# Side-chain edits in a nanobody against a cyclic nucleotide-binding protein

The target was a cyclic nucleotide-binding domain-containing protein from Flavobacteriaceae.

Target sequence: MRCEGILYKELGEIGLKQEDFKTIIKGYKKIKIKKGDYLIKSGSIVKGYYILISGFLRSFVLDFDGNEVTTNFMVKNDLILEENSFFMQMPTKENIIAVEDCVLWMKDLDTFNNHFRLYEAYREWGRSHLVRNLFALKERTFSMITDKASERYLALLSSRPEIFQKASLKHIASFLGITDSSLSRIRKEI

Starting nanobody sequence: QVQLVESGGALVQPGGSLRLSCAASGFIVRLYDVRWYRQAPGKEREWVAWISFFSRYISYEDSVKGRFTISRDDARNTVYLQMNSLKPEDTAVYYCAKKNITYGSLSPDSWGQGTQVTVSS

Computed backbone of the complex, before any changes:
């Protein structure tokens, strides 16, 4: 995808009329955040969703003891949506922090609702994405219960190898639900 | 492992018809947002048709609208492209693509090998 990036390609391939496509694209604004900045802080109410153009982000929550537990990694071309806060407009428990400098597209909730109401292709695109995310989250929930840590590690390496280039082993281990030492042992055995 | 396999490409005369299949081999990917693309010699790959698995929403690129029909058999996890009134300019390798189940990803990341359609006398 050479000249338009994922936003233009993704929305250009759902069958919108050209004028509707232009209107939907204009509903996004570009934002930049620096390494170490929070895209979303725990306790805030999320005002929009994002598409990561470049950079790398990590989401985390604090456990009972106050320790960070990584909940997700976001890479180039990911849609970033904190569903609870975005749809319910209640404070989020998640933090999303830039691991490196990021450039994102943002669409705010009001613009989303307006475009969602007006454009069937956009509704179907959004519905497909949300349902796919639901299944991915359920699979993650089940894998944390039913799979060995080594199996979760291999699945992550296969599906998202760039995480291992950009995230610390500590954060990867917490995402997998294991300790640093367990992750080191798994990496040696493989 | 989940794979996409296109089939049904052939040599046909102008005005003819073909039906292409895009089968996922293996098992349950519960959501397919499947798109057909084509690539003519010396040209960039272009989008042809889209079917949303969940809502049965369907859309087409203008040049094929009215001539091509996309459909889905969810029990077989297979998408079809019925191509009628074929023209020489429809000559291309046809690919199907879908997204893997990766939270948040917008990138198309599963492609078939392609199937050749040739429309000539």
């Amino acid at each position: 995808m050479r000249c338009e990036g994922i936003l233009y390609k993704e929305l250009g391939e759902i069958g919108l009329k050209q004028e509707d496509f232009k209107t939907i694209i204009k509903g996004y604004k570009k934002i930049k955040i620096k390494k170490g900045d929070y895209l979303i802080k725990s306790g805030s109410i999320v005002k929009g969703y994002y598409i990561l153009i470049s950079g790398f982000l990590r989401s985390f929550v604090l456990d009972f003891d106050g320790n960070e537990v990584t909940t997700n990694f976001m890479v180039k071309n990911d849609l970033i949506l904190e569903e609870n806060s975005f749809f319910m407009q209640m404070p989020t428990k998640e933090n999303i922090i830039a691991v490196e400098d990021c450039v994102l597209w943002m669409k705010d909730l009001d613009t989303f609702n307006n475009h969602f109401r007006l454009y069937e292709a956009y509704r179907e695109w959004g519905r497909s994405h949300l349902v796919r995310n639901l299944f991915a989250l359920k699979e993650r929930t089940f894998s944390m219960i039913t799979d060995k840590a080594s199996e979760r590690y291999l699945a992550l390496l296969s599906s998202r190898p760039e995480i291992f280039q950009k995230a610390s082993l500590k954060h990867i281990a917490s995402f997998l639900g294991i300790t640093d030492s367990s992750l080191s042992r798994i990496r040696k055995e493989i | 492992q989940v794979q996409l396999v296109e089939s049904g490409g052939a040599l046909v005369q102008p005005g003819g018809s073909l039906r292409l299949s895009c089968a996922a081999s293996g098992f349950i990917v519960r959501l397919y947002d499947v798109r057909w693309y084509r690539q003519a010699p010396g040209k960039e790959r272009e989008w042809v048709a889209w079917i949303s698995f969940f809502s049965r929403y369907i859309s087409y690129e203008d040049s094929v609208k009215g001539r091509f029909t996309i459909s889905r058999d969810d029990a077989r996890n297979t998408v079809y492209l019925q191509m009628n009134s074929l023209k020489p300019e429809d000559t291309a390798v046809y690919y199907c693509a879908k997204k893997n189940i990766t939270y948040g990803s917008l990138s198309p990341d599963s492609w078939g090998q392609g199937t050749q359609v040739t429309v000539s006398s």

All structures and outcomes here were computed, so each verdict reflects a predicted interface rather than a measured affinity.

Mutant 1. With the starting nanobody as the template, the edit was tryptophan 50 to glutamine in CDR2 (numbering runs sequentially along each chain). Predicted binding trailed that of the template. Trp50 had rested against the target's Ile14, Glu124 and Trp125, and the mutant could not be placed reliably on the target. Glutamine is smaller and more polar, so it probably could not replace the broad nonpolar face of the indole ring.

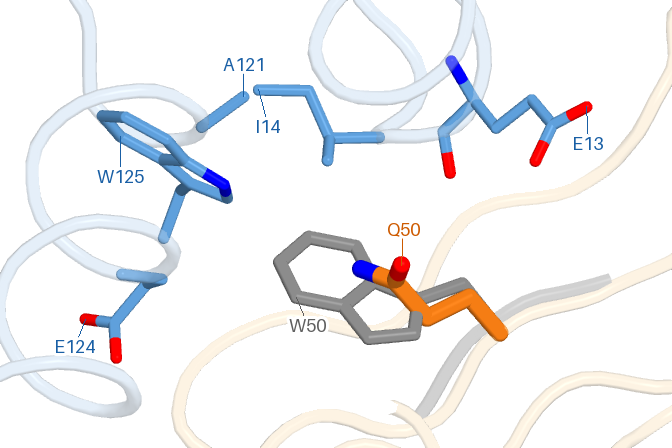
Tryptophan 50 to glutamine, overlaid on the template's pose, with the old side chain gray, the new one orange and target residues, including Ile14, Glu124 and Trp125, blue. Throughout, dashed lines are the polar contacts of just the one model drawn; the description keeps to bonds found in a majority of the models.

Mutant 2. Changing serine 105 to aspartate in CDR3 gave a weaker predicted binder than the template. Ser105 had only grazed the target's Asn77, Asp78, His129 and Arg132, and no dependable binding arrangement emerged with aspartate. A negative charge beside the target's Asp78 may have been unfavorable, even with a positive arginine nearby.

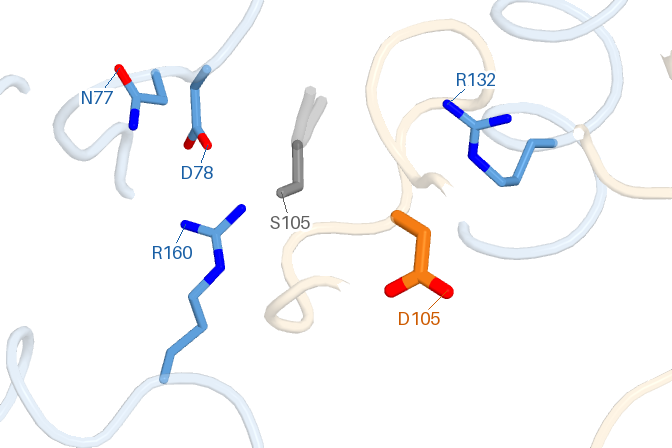
Serine 105 to aspartate, overlaid on the template's pose, with target Asn77, Asp78, Arg132 and Arg160.

Mutant 3. Serine 55 to phenylalanine in CDR2 was evaluated with leucine 106 to histidine in CDR3, and the pair hurt predicted binding. Ser55 had hydrogen-bonded to the target's Glu124. Leu106 had nestled among target Ile6, Glu10, Ile51 and Leu79, with a backbone hydrogen bond to Asn77. The mutant's position was uncertain. Removing a hydroxyl or putting a polar ring in a largely hydrophobic site could each have been responsible.

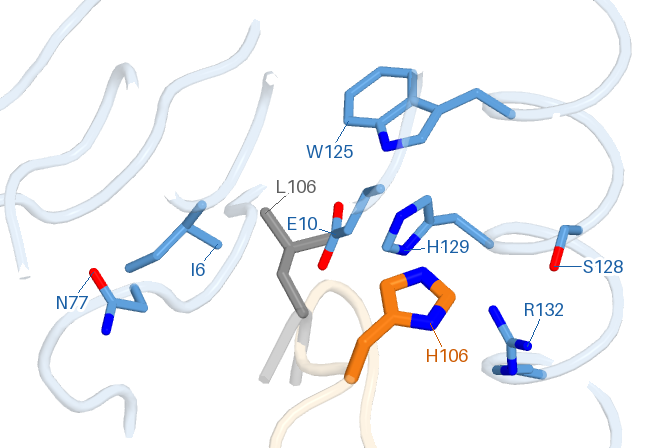
Leucine 106 to histidine, with target residues including Ile6, Glu10 and Asn77.

Mutant 4. After two CDR3 edits, glycine 104 to glutamine and serine 107 to glutamate, the binder was expected to lose affinity relative to the template. The Gly104 backbone had hydrogen-bonded to the target's Asn133 and to the backbone of its Leu79, while Ser107 had only brushed target Ile6 and Asn77. No trustworthy complex was obtained. The long glutamine may have disturbed those bonds, but its effect could not be separated from that of the added charge.

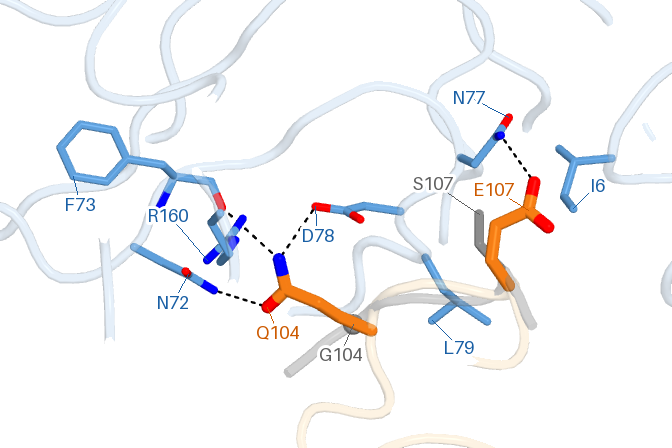
Glycine 104 to glutamine and serine 107 to glutamate, with target residues including Ile6, Asn77, Asp78 and Leu79.

Mutant 5. The glycine 104 to leucine mutant looked like a step backward in the predictions. The modelled complex was too uncertain to show whether the backbone bonds to target Leu79 and Asn133 survived. Because this edit came alone, the loss could be assigned to position 104. A bulky, purely nonpolar side chain probably fitted poorly where the loop approached the target closely enough to share backbone hydrogen bonds.

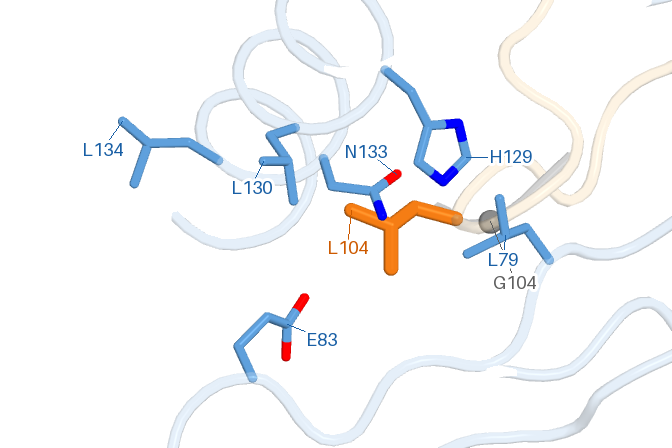
Glycine 104 to leucine, overlaid on the template's pose, with target residues including Leu79, Glu83, His129 and Asn133.

Mutant 6. With phenylalanine 53 to leucine in CDR2, predicted binding surpassed that of the template. Phe53 had made no consistent contact, whereas Leu53 lay against the target's Ser128 and Val131 and formed a backbone hydrogen bond to Arg127. The smaller side chain may have let the loop settle against this helix. Elsewhere, binder Asp33 gained a hydrogen bond to target Ser128, and binder Arg56 met target Arg127 despite their like charges. Binder Ser55 lost its bond to target Glu124, while a potential repulsion between binder Lys99 and target Arg132 eased. This mutant became the template.

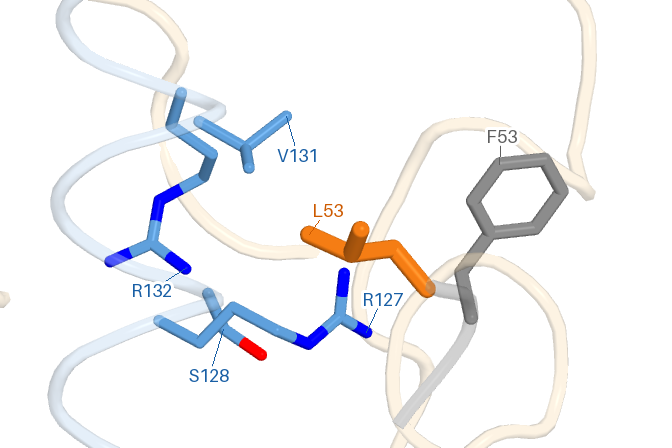
Phenylalanine 53 to leucine, with target Arg127, Ser128, Val131 and Arg132.

Mutant 7. Changing serine 52 to alanine in CDR2 gave a stronger predicted binder than the template. Both residues made only glancing contact with the target's Glu124, Arg127 and Ser128, so the local contacts did not explain the gain. Binder Arg56 lost its contact with target Arg127, and separating those positive charges may have helped. The edit was carried forward.

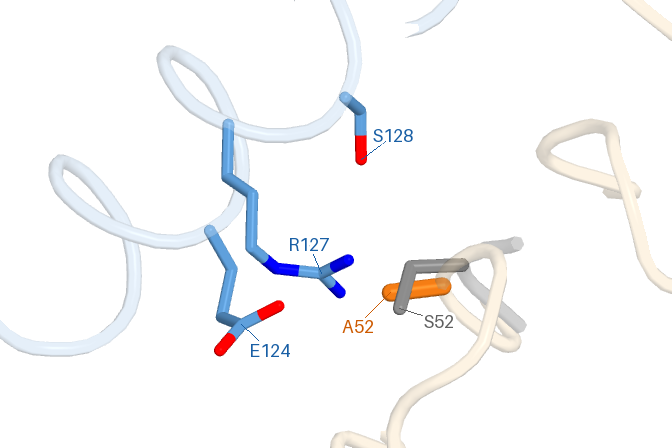
Serine 52 to alanine, with target Glu124, Arg127 and Ser128.

Mutant 8. Tyrosine 57 to leucine in CDR2 was evaluated next, and it hurt predicted binding. Leucine still lay against the target's Glu120, Ala121 and Glu124, but lacked tyrosine's hydrogen bond to the backbone of target Ile14. Binder Asp33 also lost its bond to target Ser128. New contacts from the binder's Arg35, Leu53 and Arg56 apparently did not compensate, which suggested that nonpolar contact alone was not enough at position 57.

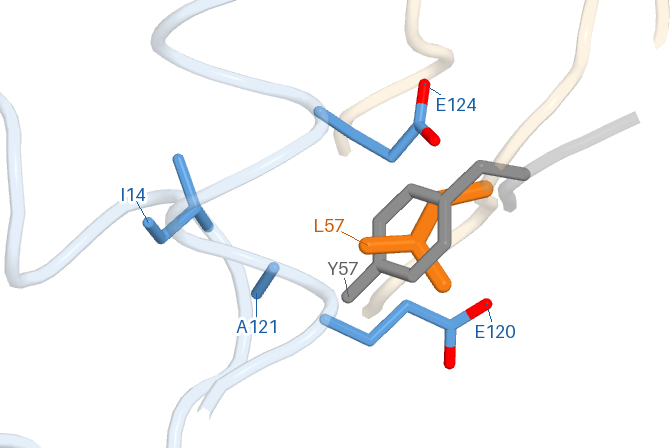
Tyrosine 57 to leucine, with target Ile14, Glu120, Ala121 and Glu124.

Mutant 9. After aspartate 33 to threonine in CDR1, the binder showed a large loss in predicted affinity relative to the template. Asp33 had formed a hydrogen bond with the target's Ser128 and a salt bridge with its Arg132, and the mutant found no convincing placement. A carboxylate can engage both residues, which lie one helical turn apart. Threonine is neutral, so losing the salt bridge was a likely cause.

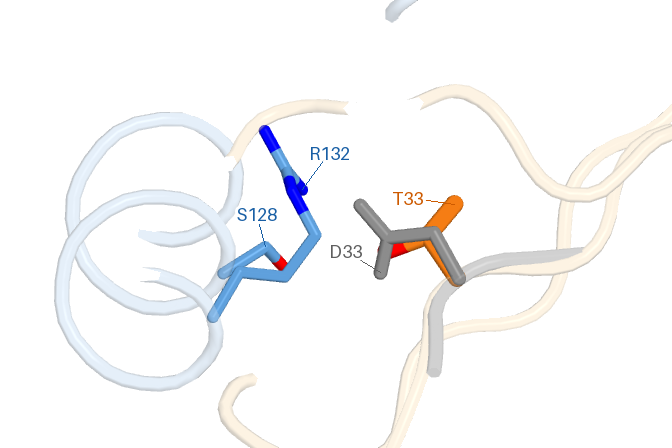
Aspartate 33 to threonine, overlaid on the template's pose, with target Ser128 and Arg132.

Mutant 10. The mutant combining isoleucine 101 to tryptophan and aspartate 109 to glutamate, both in CDR3, looked like an improvement in the predictions. Ile101 had only skimmed the target's Ala136, whereas Trp101 spread across target Arg132, Phe135 and Ala136. Asp109 had lacked a stable partner, but the longer Glu109 formed a salt bridge with target Lys9. Binder Tyr37 also gained a hydrogen bond to that lysine, while binder Tyr103 lost contact with target Ala136. This comparison could not divide the credit, and both edits entered the template.

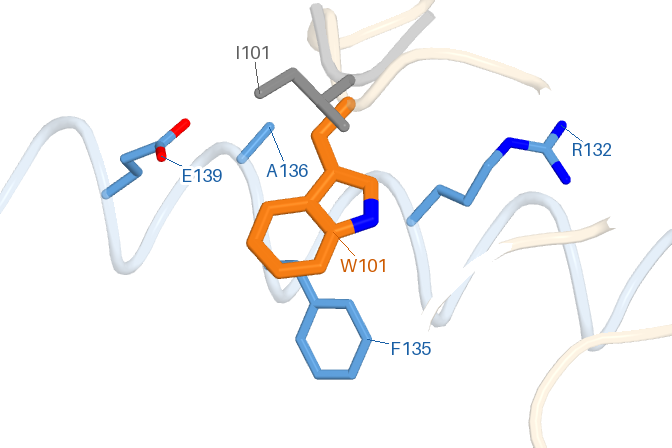
Isoleucine 101 to tryptophan, with target Arg132, Phe135, Ala136 and Glu139.

Mutant 11. With the reversal of tryptophan 101 to isoleucine, modelled binding fell behind that of the template. Since binder Glu109 remained, this isolated a contribution from the tryptophan. Isoleucine now touched the same target residues, Arg132, Phe135 and Ala136, and binder Ser55 regained its bond to target Glu124, so the list of partners did not explain the loss. The larger ring probably covered that surface more fully, and Trp101 was kept.

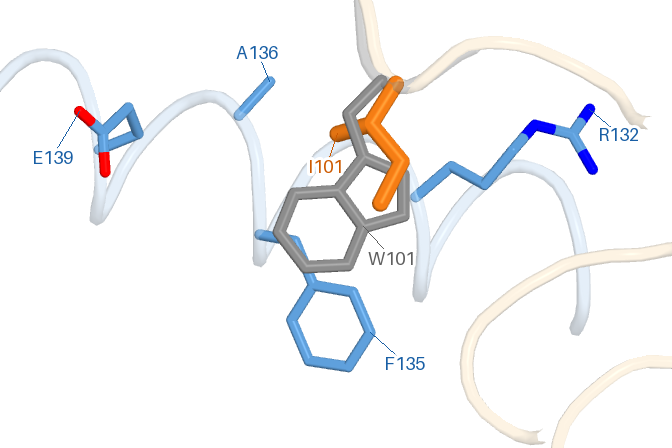
Tryptophan 101 to isoleucine, with target Arg132, Phe135, Ala136 and Glu139.

Mutant 12. Pairing lysine 99 to glutamate with glycine 104 to tyrosine in CDR3 gave a far weaker predicted binder than the template. Lys99 had formed a salt bridge with the target's Glu10 and leaned on its Arg132, though it also lay near the positive target Lys9. Gly104 had supplied backbone bonds to target Leu79 and Asn133. The mutant could not be positioned with confidence. Reversing the charge, crowding the loop with a large ring, or both could have caused the loss.

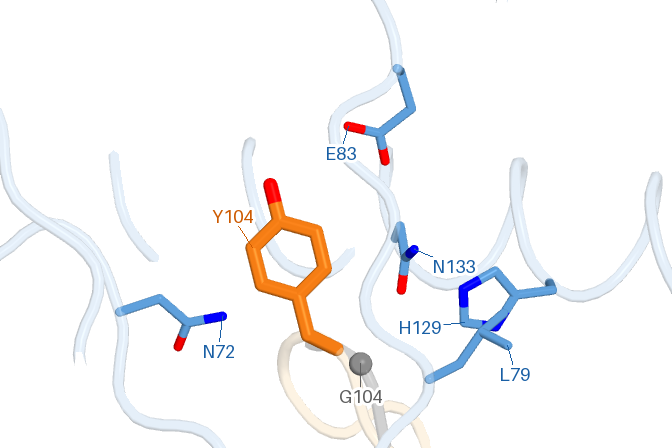
Glycine 104 to tyrosine, with target Asn72, Leu79, Glu83, His129 and Asn133.

Mutant 13. After tyrosine 57 to leucine was repeated, now alongside binder Trp101 and Glu109, computed affinity again fell below the template's. Contact with target Glu120, Ala121 and Glu124 persisted, and the bond to the backbone of target Ile14 disappeared. This time binder Phe54 also lost contact with target Phe135. The Ile14 bond was the loss common to both Leu57 mutants, strengthening the inference that tyrosine's hydroxyl mattered.

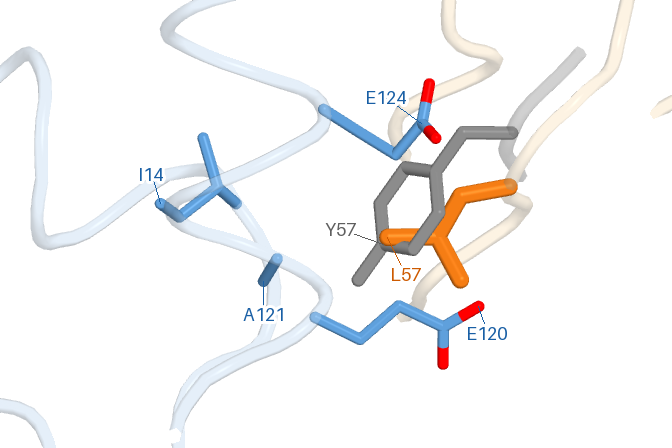
Tyrosine 57 to leucine, with target Ile14, Glu120, Ala121 and Glu124.

Mutant 14. The proline 108 to serine mutant looked like a step forward in predicted binding. Neither residue held a lasting target contact at this CDR3 position, so the effect was probably indirect. Proline restricts the backbone, and serine may have let the loop adjust. Binder Tyr103 gained a backbone hydrogen bond to target Arg160, and binder Ser107 settled against target Asn77, although binder Glu109 came near the like-charged target Glu10. Ser108 joined the template.

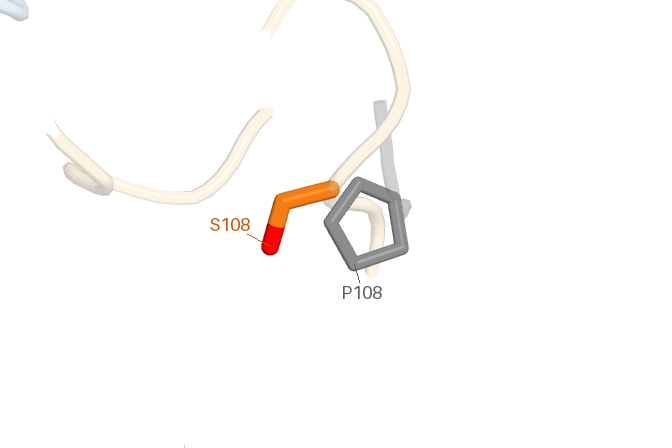
Proline 108 to serine, with no target residue near enough to be drawn.

Mutant 15. With serine 105 to asparagine in CDR3, predicted binding resembled that of the template. Serine had lightly touched the target's Asn77, Asp78 and His129, while asparagine hydrogen-bonded to Asp78. Binder Arg35 and Ser107 gained bonds to the target's Glu13 backbone and Asn77 respectively, but binder Tyr103 lost its bond to target Arg160. Tolerance of this neutral amide suggested that charge had been the trouble with the similarly sized aspartate, although the templates differed. Ser105 stayed.

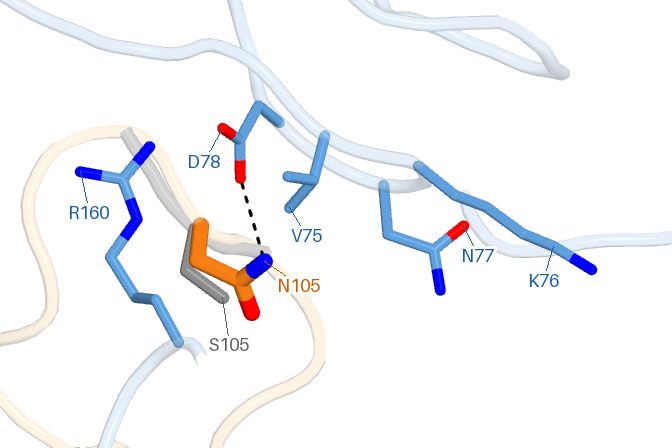
Serine 105 to asparagine, with target residues including Asn77, Asp78 and Arg160.

Mutant 16. Changing glycine 104 to asparagine gave a binder predicted to be comparable to the template. Asn104 preserved both backbone bonds, to target Leu79 and Asn133, rested against target Asp78 and Leu79, and added a side-chain hydrogen bond to Asn133. Glycine was therefore not essential. A compact polar side chain may have repaid the cost of fitting here in a way that leucine could not. The template kept Gly104.

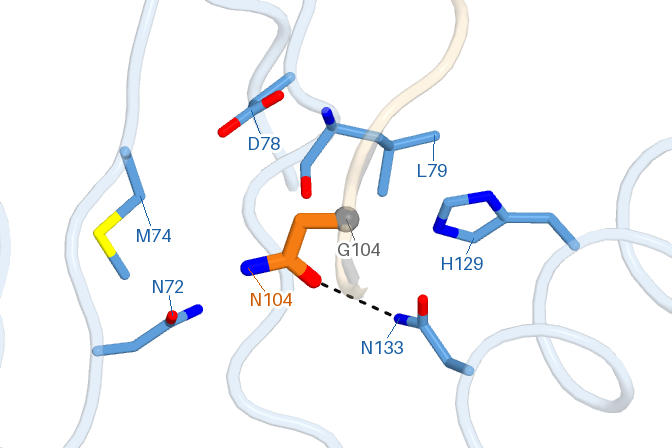
Glycine 104 to asparagine, with target residues including Asp78, Leu79 and Asn133.

Mutant 17. Tryptophan 50 to tyrosine in CDR2 was evaluated, and it hurt predicted binding. Tyrosine retained contact with the target's Ile14 but not with its Glu124 or Trp125. Binder Arg35 and Trp47 gained bonds to the target's Glu13 backbone, while binder Ser107 lost contact with target Asn77. Together with the glutamine mutant, this suggested that position 50 needed the full span of tryptophan's two rings, and the template was unchanged.

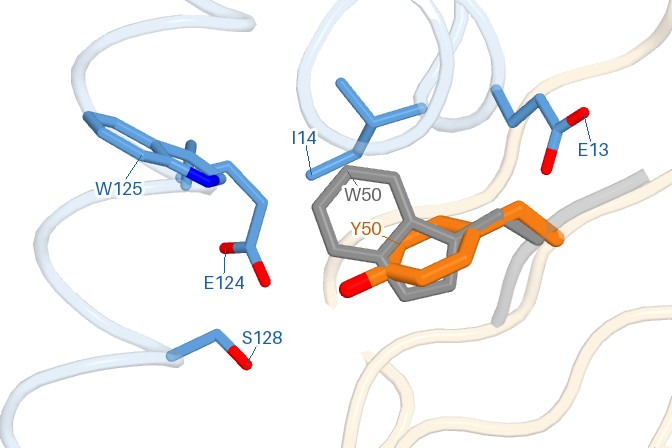
Tryptophan 50 to tyrosine, with target residues including Ile14, Glu124 and Trp125.

The best design in the series was mutant 14, predicted to bind far better than the start. It carried serine 52 to alanine, phenylalanine 53 to leucine, isoleucine 101 to tryptophan, proline 108 to serine and aspartate 109 to glutamate.

Final sequence: QVQLVESGGALVQPGGSLRLSCAASGFIVRLYDVRWYRQAPGKEREWVAWIALFSRYISYEDSVKGRFTISRDDARNTVYLQMNSLKPEDTAVYYCAKKNWTYGSLSSESWGQGTQVTVSS

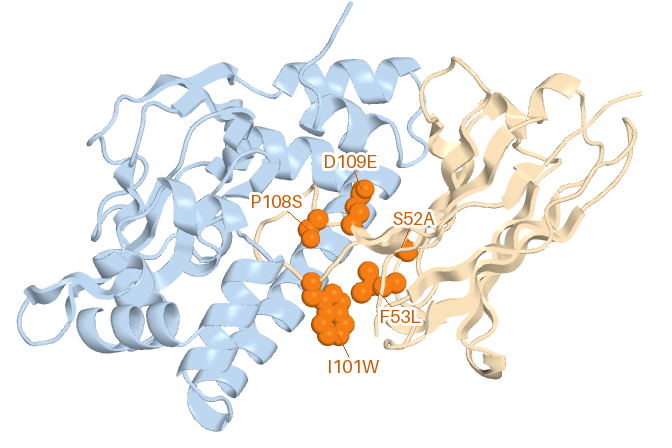
The whole final complex, with the target pale blue, the binder pale orange and side chains that differ from the start as orange spheres.

Along the target helix spanning Glu120 to Glu139, the predictions favored tryptophan at binder positions 50 and 101, leucine over phenylalanine at 53 and a small alanine at 52. They also favored Asp33 in the binder, facing target Ser128 and Arg132, and a tyrosine at 57 that could reach the target's Ile14 backbone.

In CDR3, the favored design combined backbone hydrogen bonds from positions 104 and 106 with a hydrophobic Leu106, and had serine in place of proline at 108. Binder Tyr103 bonded to target Glu83, and binder Lys99 and Glu109 paired with target Glu10 and Lys9 respectively, although positions 99, 103, 106 and 109 were never edited alone. Asparagine was tolerated at 104 and 105, but its extra hydrogen bonds brought no predicted gain. The predictions argued against smaller side chains at 50 or 101, losing the charge at 33 or the tyrosine at 57, bulky nonpolar residues at 104, and a negative charge at 105.